The target is a DUF4258 domain-containing protein from unclassified Ignavibacteria, possibly a single domain of it.

Target sequence: MKPIRLSLHAQSYLIKRGFSFAEVESAIRNCEWHLTDQGRYDCRKNFTFEKMWNGVHYSTKQVRPIFVKEENEIVVITVYTYFF

Starting nanobody binder (VHH), numbered sequentially along the chain: QVQLQESGGGLVMTGGSLRLSCAVSGRISSTYVIAWFRQAPGKEREFVSGMIWSTGITYSADSVKDRFTISRDKTKNTVYLQMNSLKPEDTAVYYCAAINMYTNSGASDPDSYDYWGQGTQVTVSS

Predicted structure:
Amino acid sequence: MKPIRLSLHAQSYLIKRGFSFAEVESAIRNCEWHLTDQGRYDCRKNFTFEKMWNGVHYSTKQVRPIFVKEENEIVVITVYTYFF
Amino acid sequence: QVQLQESGGGLVMTGGSLRLSCAVSGRISSTYVIAWFRQAPGKEREFVSGMIWSTGITYSADSVKDRFTISRDKTKNTVYLQMNSLKPEDTAVYYCAAINMYTNSGASDPDSYDYWGQGTQVTVSS
């Protein structure tokens, strides 16, 4: 099993976008991968949220990492979060 | 367990500068964010600036990002907040806080933080 690393770019959103390292790992390890443009992959995982985000209550947070497979690791390029 | 102690607060004139320090003791892993929050009288605590301990990557609230800089000295286990061009609205108690981002999210939300210092008062006079 290859280790998963957040790139410096992905880490720059860690404080702002409301995801954790464990959520990114869980999405990549437990959800179906889809090939996107330019040889990158994504996947999506929904998590129970039941909290306020930017003044609005949401039941669910979806975490969507964008990543590449490297020889010895998976590198997460960025992470999107969605609330609903 | 993480323990945090702030210092460096005081009285300063509008336009002046202060540097706050946060001494960190205990176990700090690579996934911790150390952040500064502030609380003005009658207001809720608000996020000021935070840093991923291992990489030094920072994020600051828009209201301060051009005036305040968070930094660290890993050999002293200390996080700093350099505050320049201070305004009366910066008057508050400033808190240092820590969160493990491996299991937690919401690093700009004070309710997510597990460890807090006692705070240091900053007063900006006109």
């Amino acid at each position: 099993m290859k280790p998963i690393r957040l790139s410096l770019h992905a880490q720059s959103y860690l404080i702002k976008r409301g995801f954790s390292f464990a959520e990114v790992e869980s999405a990549i390890r437990n959800c179906e991968w889809h090939l996107t443009d330019q040889g990158r992959y994504d996947c999506r995982k929904n998590f129970t949220f039941e909290k306020m985000w930017n003044g609005v209550h949401y039941s669910t947070k979806q975490v969507r990492p964008i990543f590449v497979k490297e020889e010895n690791e998976i590198v997460v390029i960025t992470v999107y979060t969605y609330f609903f | 367990q993480v323990q945090l102690q702030e210092s460096g607060g005081g009285l300063v004139m509008t336009g002046g500068s202060l540097r706050l320090s946060c001494a960190v003791s205990g176990r700090i892993s690579s996934t911790y964010v150390i952040a500064w929050f502030r609380q003005a009288p009658g207001k809720e605590r608000e996020f000021v600036s935070g840093m991923i301990w291992s990489t030094g990557i920072t994020y600051s609230a828009d209201s301060v990002k051009d005036r305040f800089t968070i930094s660290r000295d890993k050999t002293k286990n200390t996080v700093y907040l350099q505050m320049n061009s201070l305004k009366p609205e910066d008057t508050a108690v400033y808190y240092c806080a820590a969160i493990n981002m491996y299991t937690n999210s919401g690093a700009s939300d004070p309710d997510s933080y597990d460890y807090w210092g006692q705070g240091t008062q900053v007063t900006v006079s006109s």

All structures and binding effects described here are computed, and only experiments could confirm them.

With Y59R, the predicted hold of the binder on the target loosens sharply. In the starting design, which is the first baseline, Y59 of CDR2 lies against the helical target residues I15 and K16. The arginine design cannot be placed reliably on the target, so its contacts are unknown. Trading an aromatic surface for a positive charge beside the target's lysine is a plausible cause.

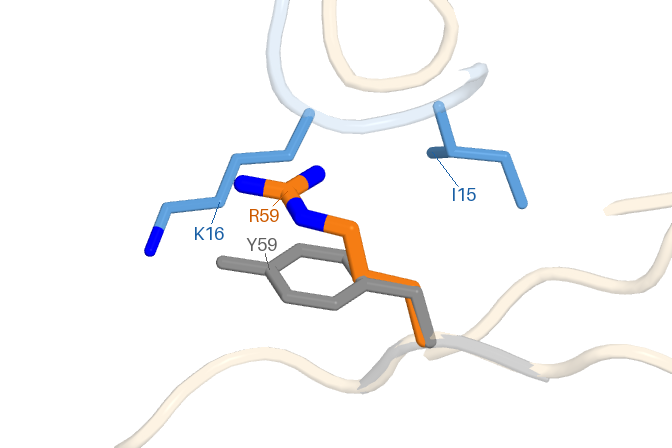
Close-up of Y59R laid onto the baseline pose near target I15 and K16, with the old side chain gray, the new one orange and target residues blue. Each close-up shows one of several predicted models, with close polar atoms joined by dashes; the description keeps to bonds found in a majority of the models.

Computed against the baseline, S105T is negative for binding. Binder S105, in CDR3, rests on target loop residues G18 and F19 and hydrogen-bonds to K61 on a target strand. The threonine design yields no dependable pose. Because threonine keeps the hydroxyl, that group alone seems insufficient, and the added methyl may fit poorly against the loop.

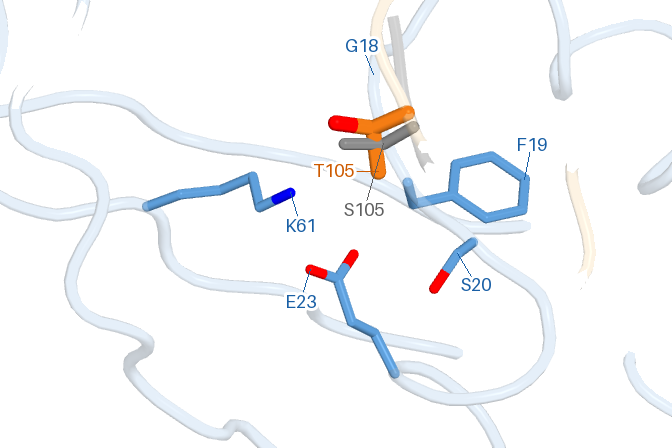
Close-up of S105T with target G18, F19, S20, E23 and K61.

Together, M101I/S105G push predicted binding downward. In CDR3, M101 contacts target L14 and forms a backbone hydrogen bond with F21, whereas I101 keeps only the L14 contact. G105 gives up the serine's loop packing and its bond to K61, merely grazing target S20. Elsewhere, binder I52 and I57 lose target L14 and L8, respectively, and binder Y102 loses its backbone bond to A22. A new salt bridge from binder D109 to target K51 apparently does not compensate. The two mutations' effects cannot be separated.

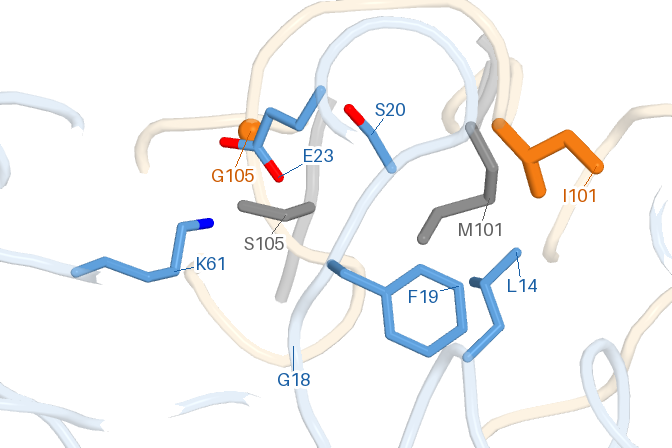
Close-up of M101I/S105G with target L14, G18, F19, S20, E23 and K61.

S108T appears highly beneficial to predicted binding. S108, in CDR3, only brushes target I15, while threonine packs against it. Binder V33, F47, Y59 and A107 already surround this isoleucine, and the extra methyl probably extends its nonpolar cover while leaving the hydroxyl in place. The S108T design becomes the baseline.

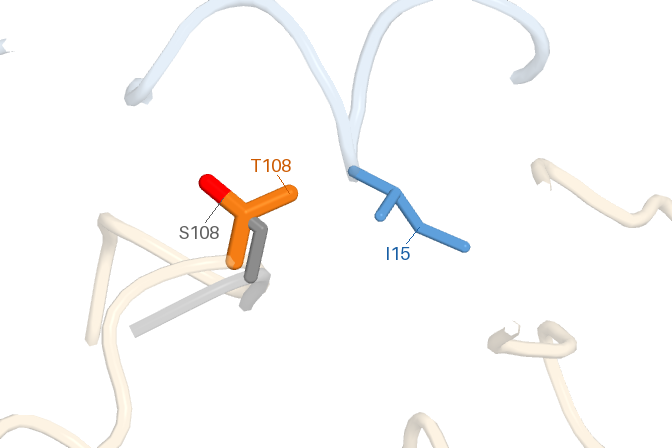
Close-up of S108T with target I15.

The computed verdict on G50D is greatly reduced binding. G50, in CDR2, makes only marginal contact with target I15, and no reliable complex emerges with aspartate. The absence of a side chain here may be what leaves room for the isoleucine. A carboxylate would both take up that room and bring a charge into nonpolar surroundings. The baseline is retained.

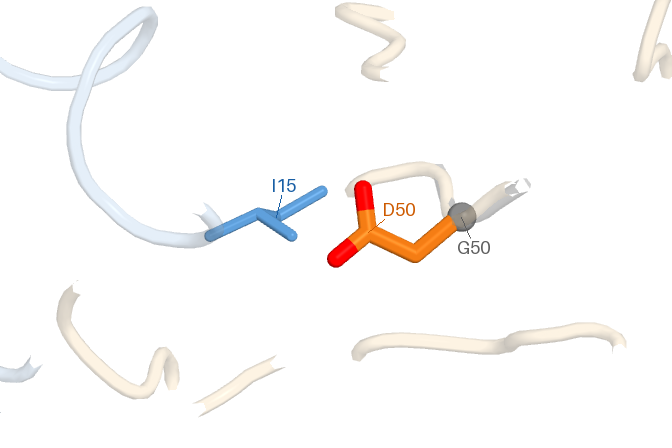
Close-up of G50D laid onto the baseline pose near target I15.

With Y59L/A107S, the binder's modelled grip on the target becomes much weaker. L59 still contacts target I15 and K16, as the tyrosine does. In CDR3, the packing of A107 against target I15 gives way to a backbone hydrogen bond between S107 and the same residue. A smaller side chain at 59 and a more polar one at 107 could each degrade the nonpolar enclosure of I15, but the loss cannot be assigned to either.

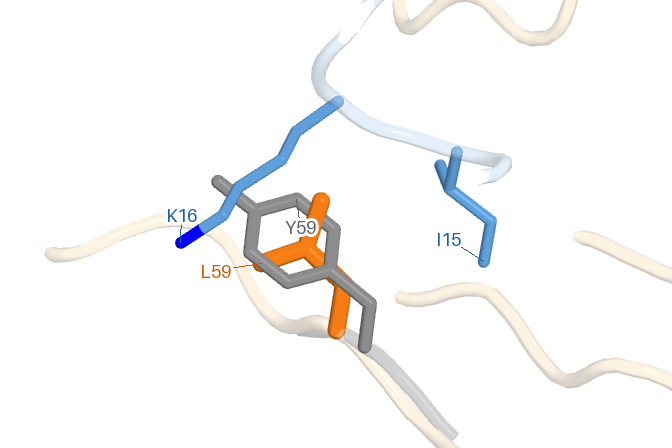
Close-up of Y59L with target I15 and K16.

Relative to the baseline, T31I/S105A is computed to be strongly negative for binding. T31, in CDR1, touches target F21 in the baseline, and S105 supplies the loop contacts and the hydrogen bond to target K61. The double mutant has no trustworthy pose. Alanine cannot form a side-chain hydrogen bond, and isoleucine adds bulk near F21, so either mutation or both may be responsible.

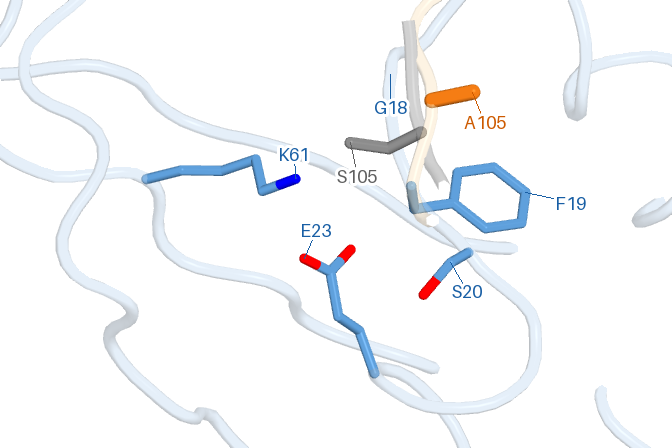
Close-up of S105A laid onto the baseline pose near target G18, F19, S20, E23 and K61.

Y102T drives predicted binding steeply downward. Y102, in CDR3, lies across target F21, A22 and E25, with a hydrogen bond to E25 and a backbone hydrogen bond to A22. Threonine preserves only the backbone bond. Its short side chain probably cannot replace the ring's broad contact surface or carry a hydroxyl as far as the glutamate.

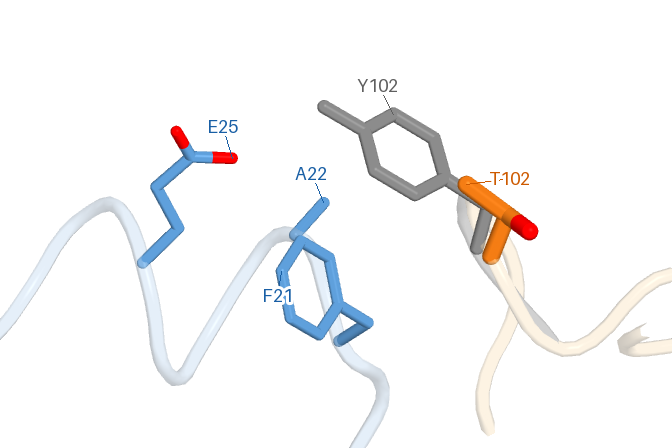
Close-up of Y102T with target F21, A22 and E25.

S105R appears very detrimental to binding in the model. The serine's packing on target G18 and F19 disappears. R105 has a hydrogen bond to target K61 through its backbone, but places its positive charge close to target K51. Binder T31 and I52 also lose their respective contacts with target F21 and L14. Charge repulsion and excess length are both likely to count against arginine at this lysine-flanked site.

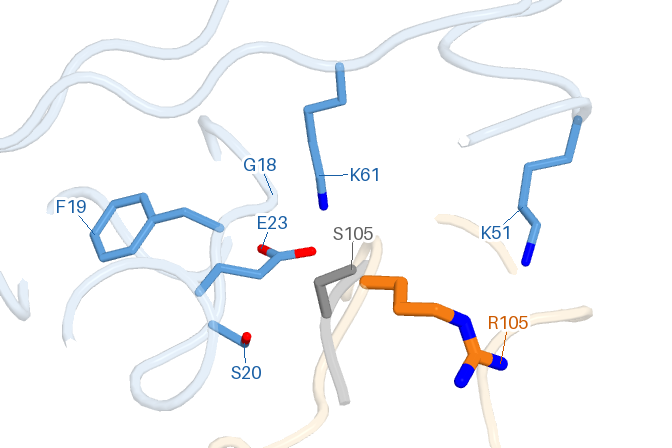
Close-up of S105R with target G18, F19, S20, E23, K51 and K61.

For T55Y, the predicted verdict is reduced binding. T55, in CDR2, only skims the helical target residues L8 and Q11 in the baseline, and tyrosine packs against both. However, binder I57 loses target L8, Y102 loses its packing on A22, and S105 loses G18. The larger ring may shift the binder enough that its local gain is outweighed by losses extending into CDR3.

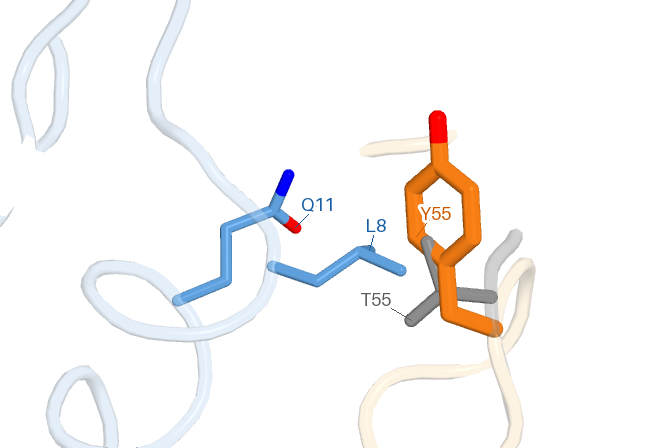
Close-up of T55Y with target L8 and Q11.

With A107I, the computed hold on the target loosens severely. The methyl of binder A107 sits against target I15, and the isoleucine design has no well-defined binding pose. Although isoleucine is more hydrophobic, its branched side chain may not fit the available space. Taken with the earlier design containing A107S, this suggests a preference for a side chain that is both small and nonpolar.

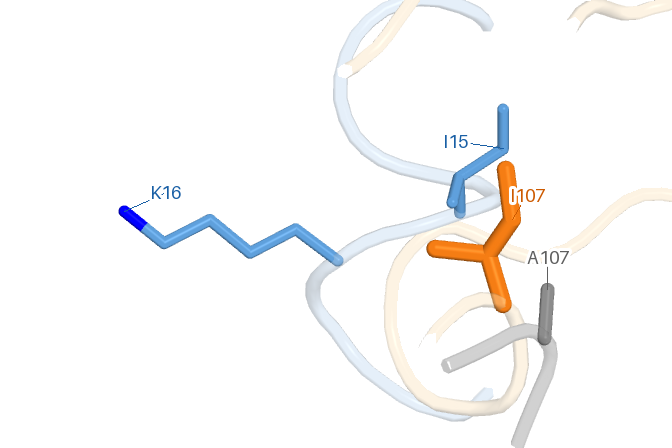
Close-up of A107I laid onto the baseline pose near target I15 and K16.

Compared with the baseline, M101L comes out negative for predicted binding. In this baseline, M101 contacts both target L14 and F21. Leucine keeps L14 and the backbone hydrogen bond to F21, but no longer packs on F21. Binder Y102 and S105 also lose their packing on target A22 and G18, respectively. Like the isoleucine tried earlier, leucine is shorter than methionine, which suggests that reach matters here as well as hydrophobicity.

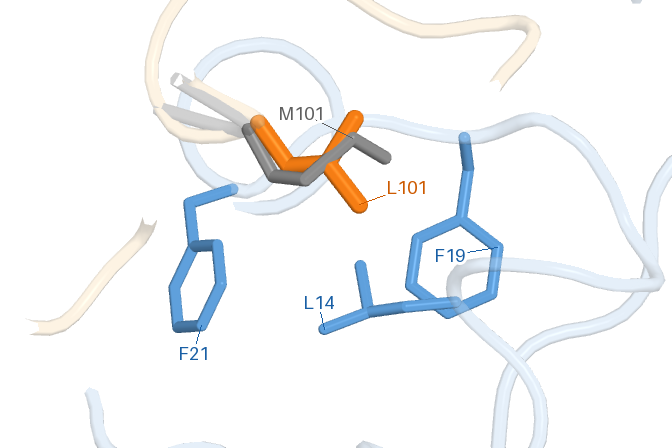
Close-up of M101L with target L14, F19 and F21.

In combination, T31N/Y102S push modelled binding far downward. N31 has no persistent contact with the target, whereas T31 touches F21. S102 retains the backbone hydrogen bond to target A22 but none of the tyrosine's side-chain interactions with F21, A22 and E25. Since Y102T alone shows the same pattern, removal of the ring could account for the decline, leaving the contribution of T31N unresolved.

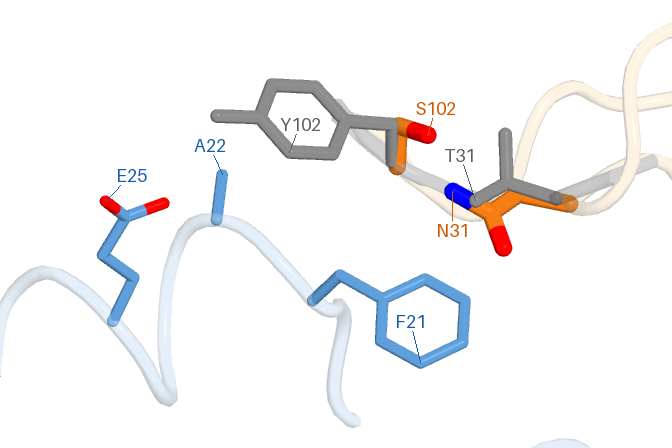
Close-up of T31N/Y102S with target F21, A22 and E25.

I52L appears beneficial to computed binding. At this CDR2 position, isoleucine and leucine both contact target Q11 and L14, and the only other change is that binder S105 stops packing on target G18. The contacts therefore do not explain the gain. Moving the side-chain branch outward at constant size may simply give a better fit against the helix. The baseline now carries I52L/S108T.

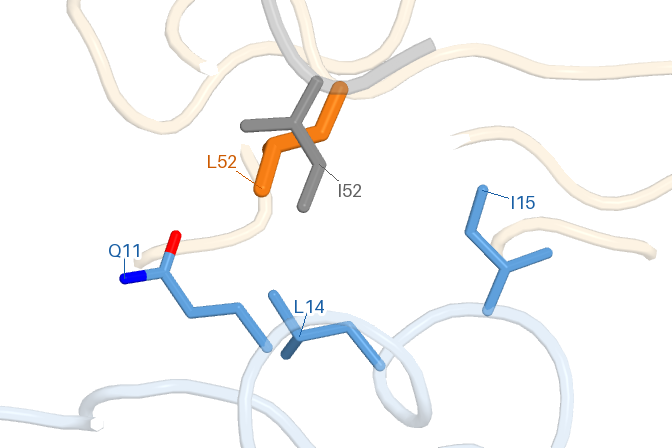
Close-up of I52L with target Q11, L14 and I15.

The modelled verdict on L52F is markedly reduced binding. Phenylalanine keeps the leucine's contact with target L14 but exchanges Q11 for I15. Binder T55, which rests on target L8 in this baseline, loses that contact. The rigid ring may be too large for a space that accommodates leucine and isoleucine, displacing CDR2 from the L8 and Q11 end of the helix. L52 is kept.

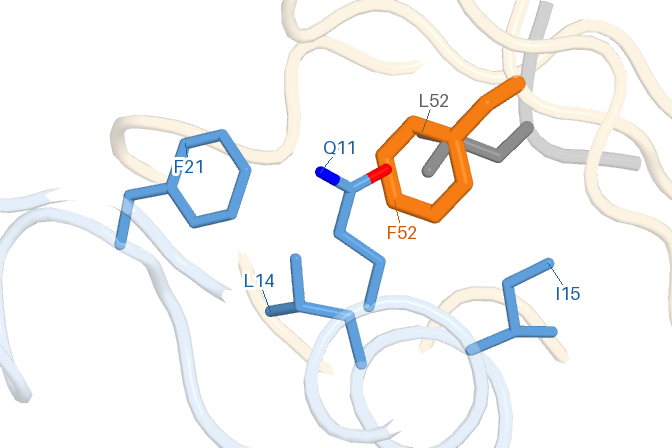
Close-up of L52F with target Q11, L14, I15 and F21.

With M101W/N104S, the predicted hold of the binder on the target tightens. W101 preserves the methionine's packing on target L14 and F21 and its backbone bond to F21, and extends to Q11 and the strand residue L6. Nearby in CDR3, N104 grazes target F19 and S20, while S104 grazes only S20. Binder L52 and T108 pack on target I15 where the preceding baseline model shows no such packing, and S105 gains a hydrogen bond to target E23. In exchange, binder T31 loses target F21, and Y102 loses its packing on A22 and its bond to E25. The broad indole is a plausible source of the gain, but neither mutation is tested alone. Both are adopted.

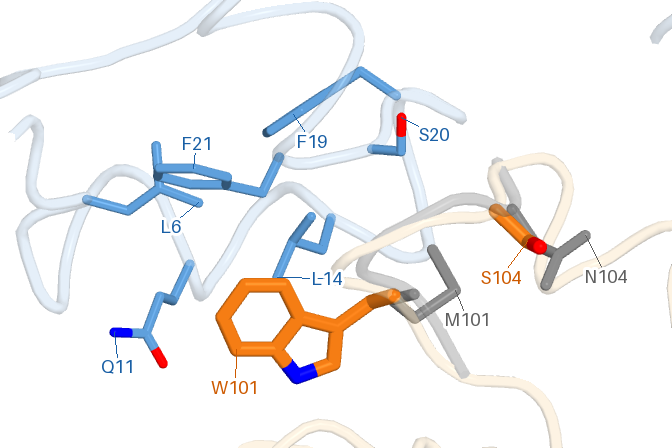
Close-up of M101W/N104S with target L6, Q11, L14, F19, S20 and F21.

The best design overall is I52L/M101W/N104S/S108T. It is predicted to bind far better than the starting nanobody, and its interface is modelled with confidence.

Final sequence: QVQLQESGGGLVMTGGSLRLSCAVSGRISSTYVIAWFRQAPGKEREFVSGMLWSTGITYSADSVKDRFTISRDKTKNTVYLQMNSLKPEDTAVYYCAAINWYTSSGATDPDSYDYWGQGTQVTVSS

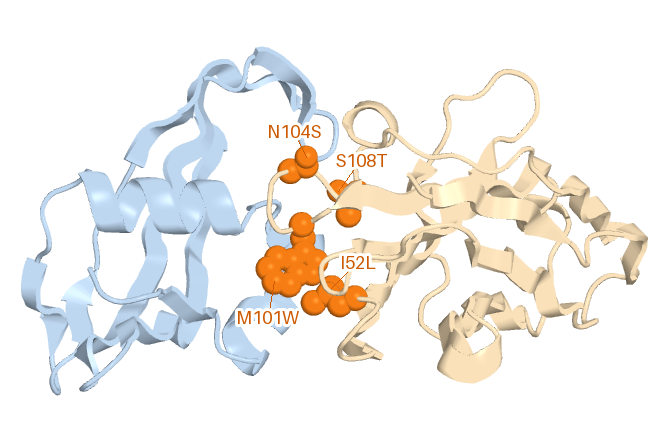
The whole final complex, with the target pale blue, the binder pale orange and the side chains that differ from the start shown as orange spheres.

The predictions favor a closely fitted, largely nonpolar surface around target I15, formed by binder V33, framework F47, L52, Y59, A107 and T108. Size appears to matter at each position varied here. Threonine is preferred over serine at 108 and leucine over isoleucine or phenylalanine at 52, while glycine at 50, alanine at 107 and tyrosine at 59 are best retained. Binder I57 continues the interface along the helix at target Q11 and S12.

Around target L14 and F21, the predictions favor large side chains in CDR3. Position 101 seems to need a hydrophobic residue with reach, with tryptophan, accompanied by S104, giving the best design. Position 102 favors tyrosine over small polar residues, probably for its ring, since the final design lacks the bond to target E25. Backbone hydrogen bonds from these positions to target F21 and A22 complete the patch. At 105, serine outperforms every design that replaces it, lying against target F19 and S20 and bonding to E23 and K61.

The changes to avoid, according to these predictions, are charges beside target I15, positive side chains near target K16 or K51, added bulk at binder positions 50, 52, 55, 105 and 107, and shorter side chains at 101 and 102.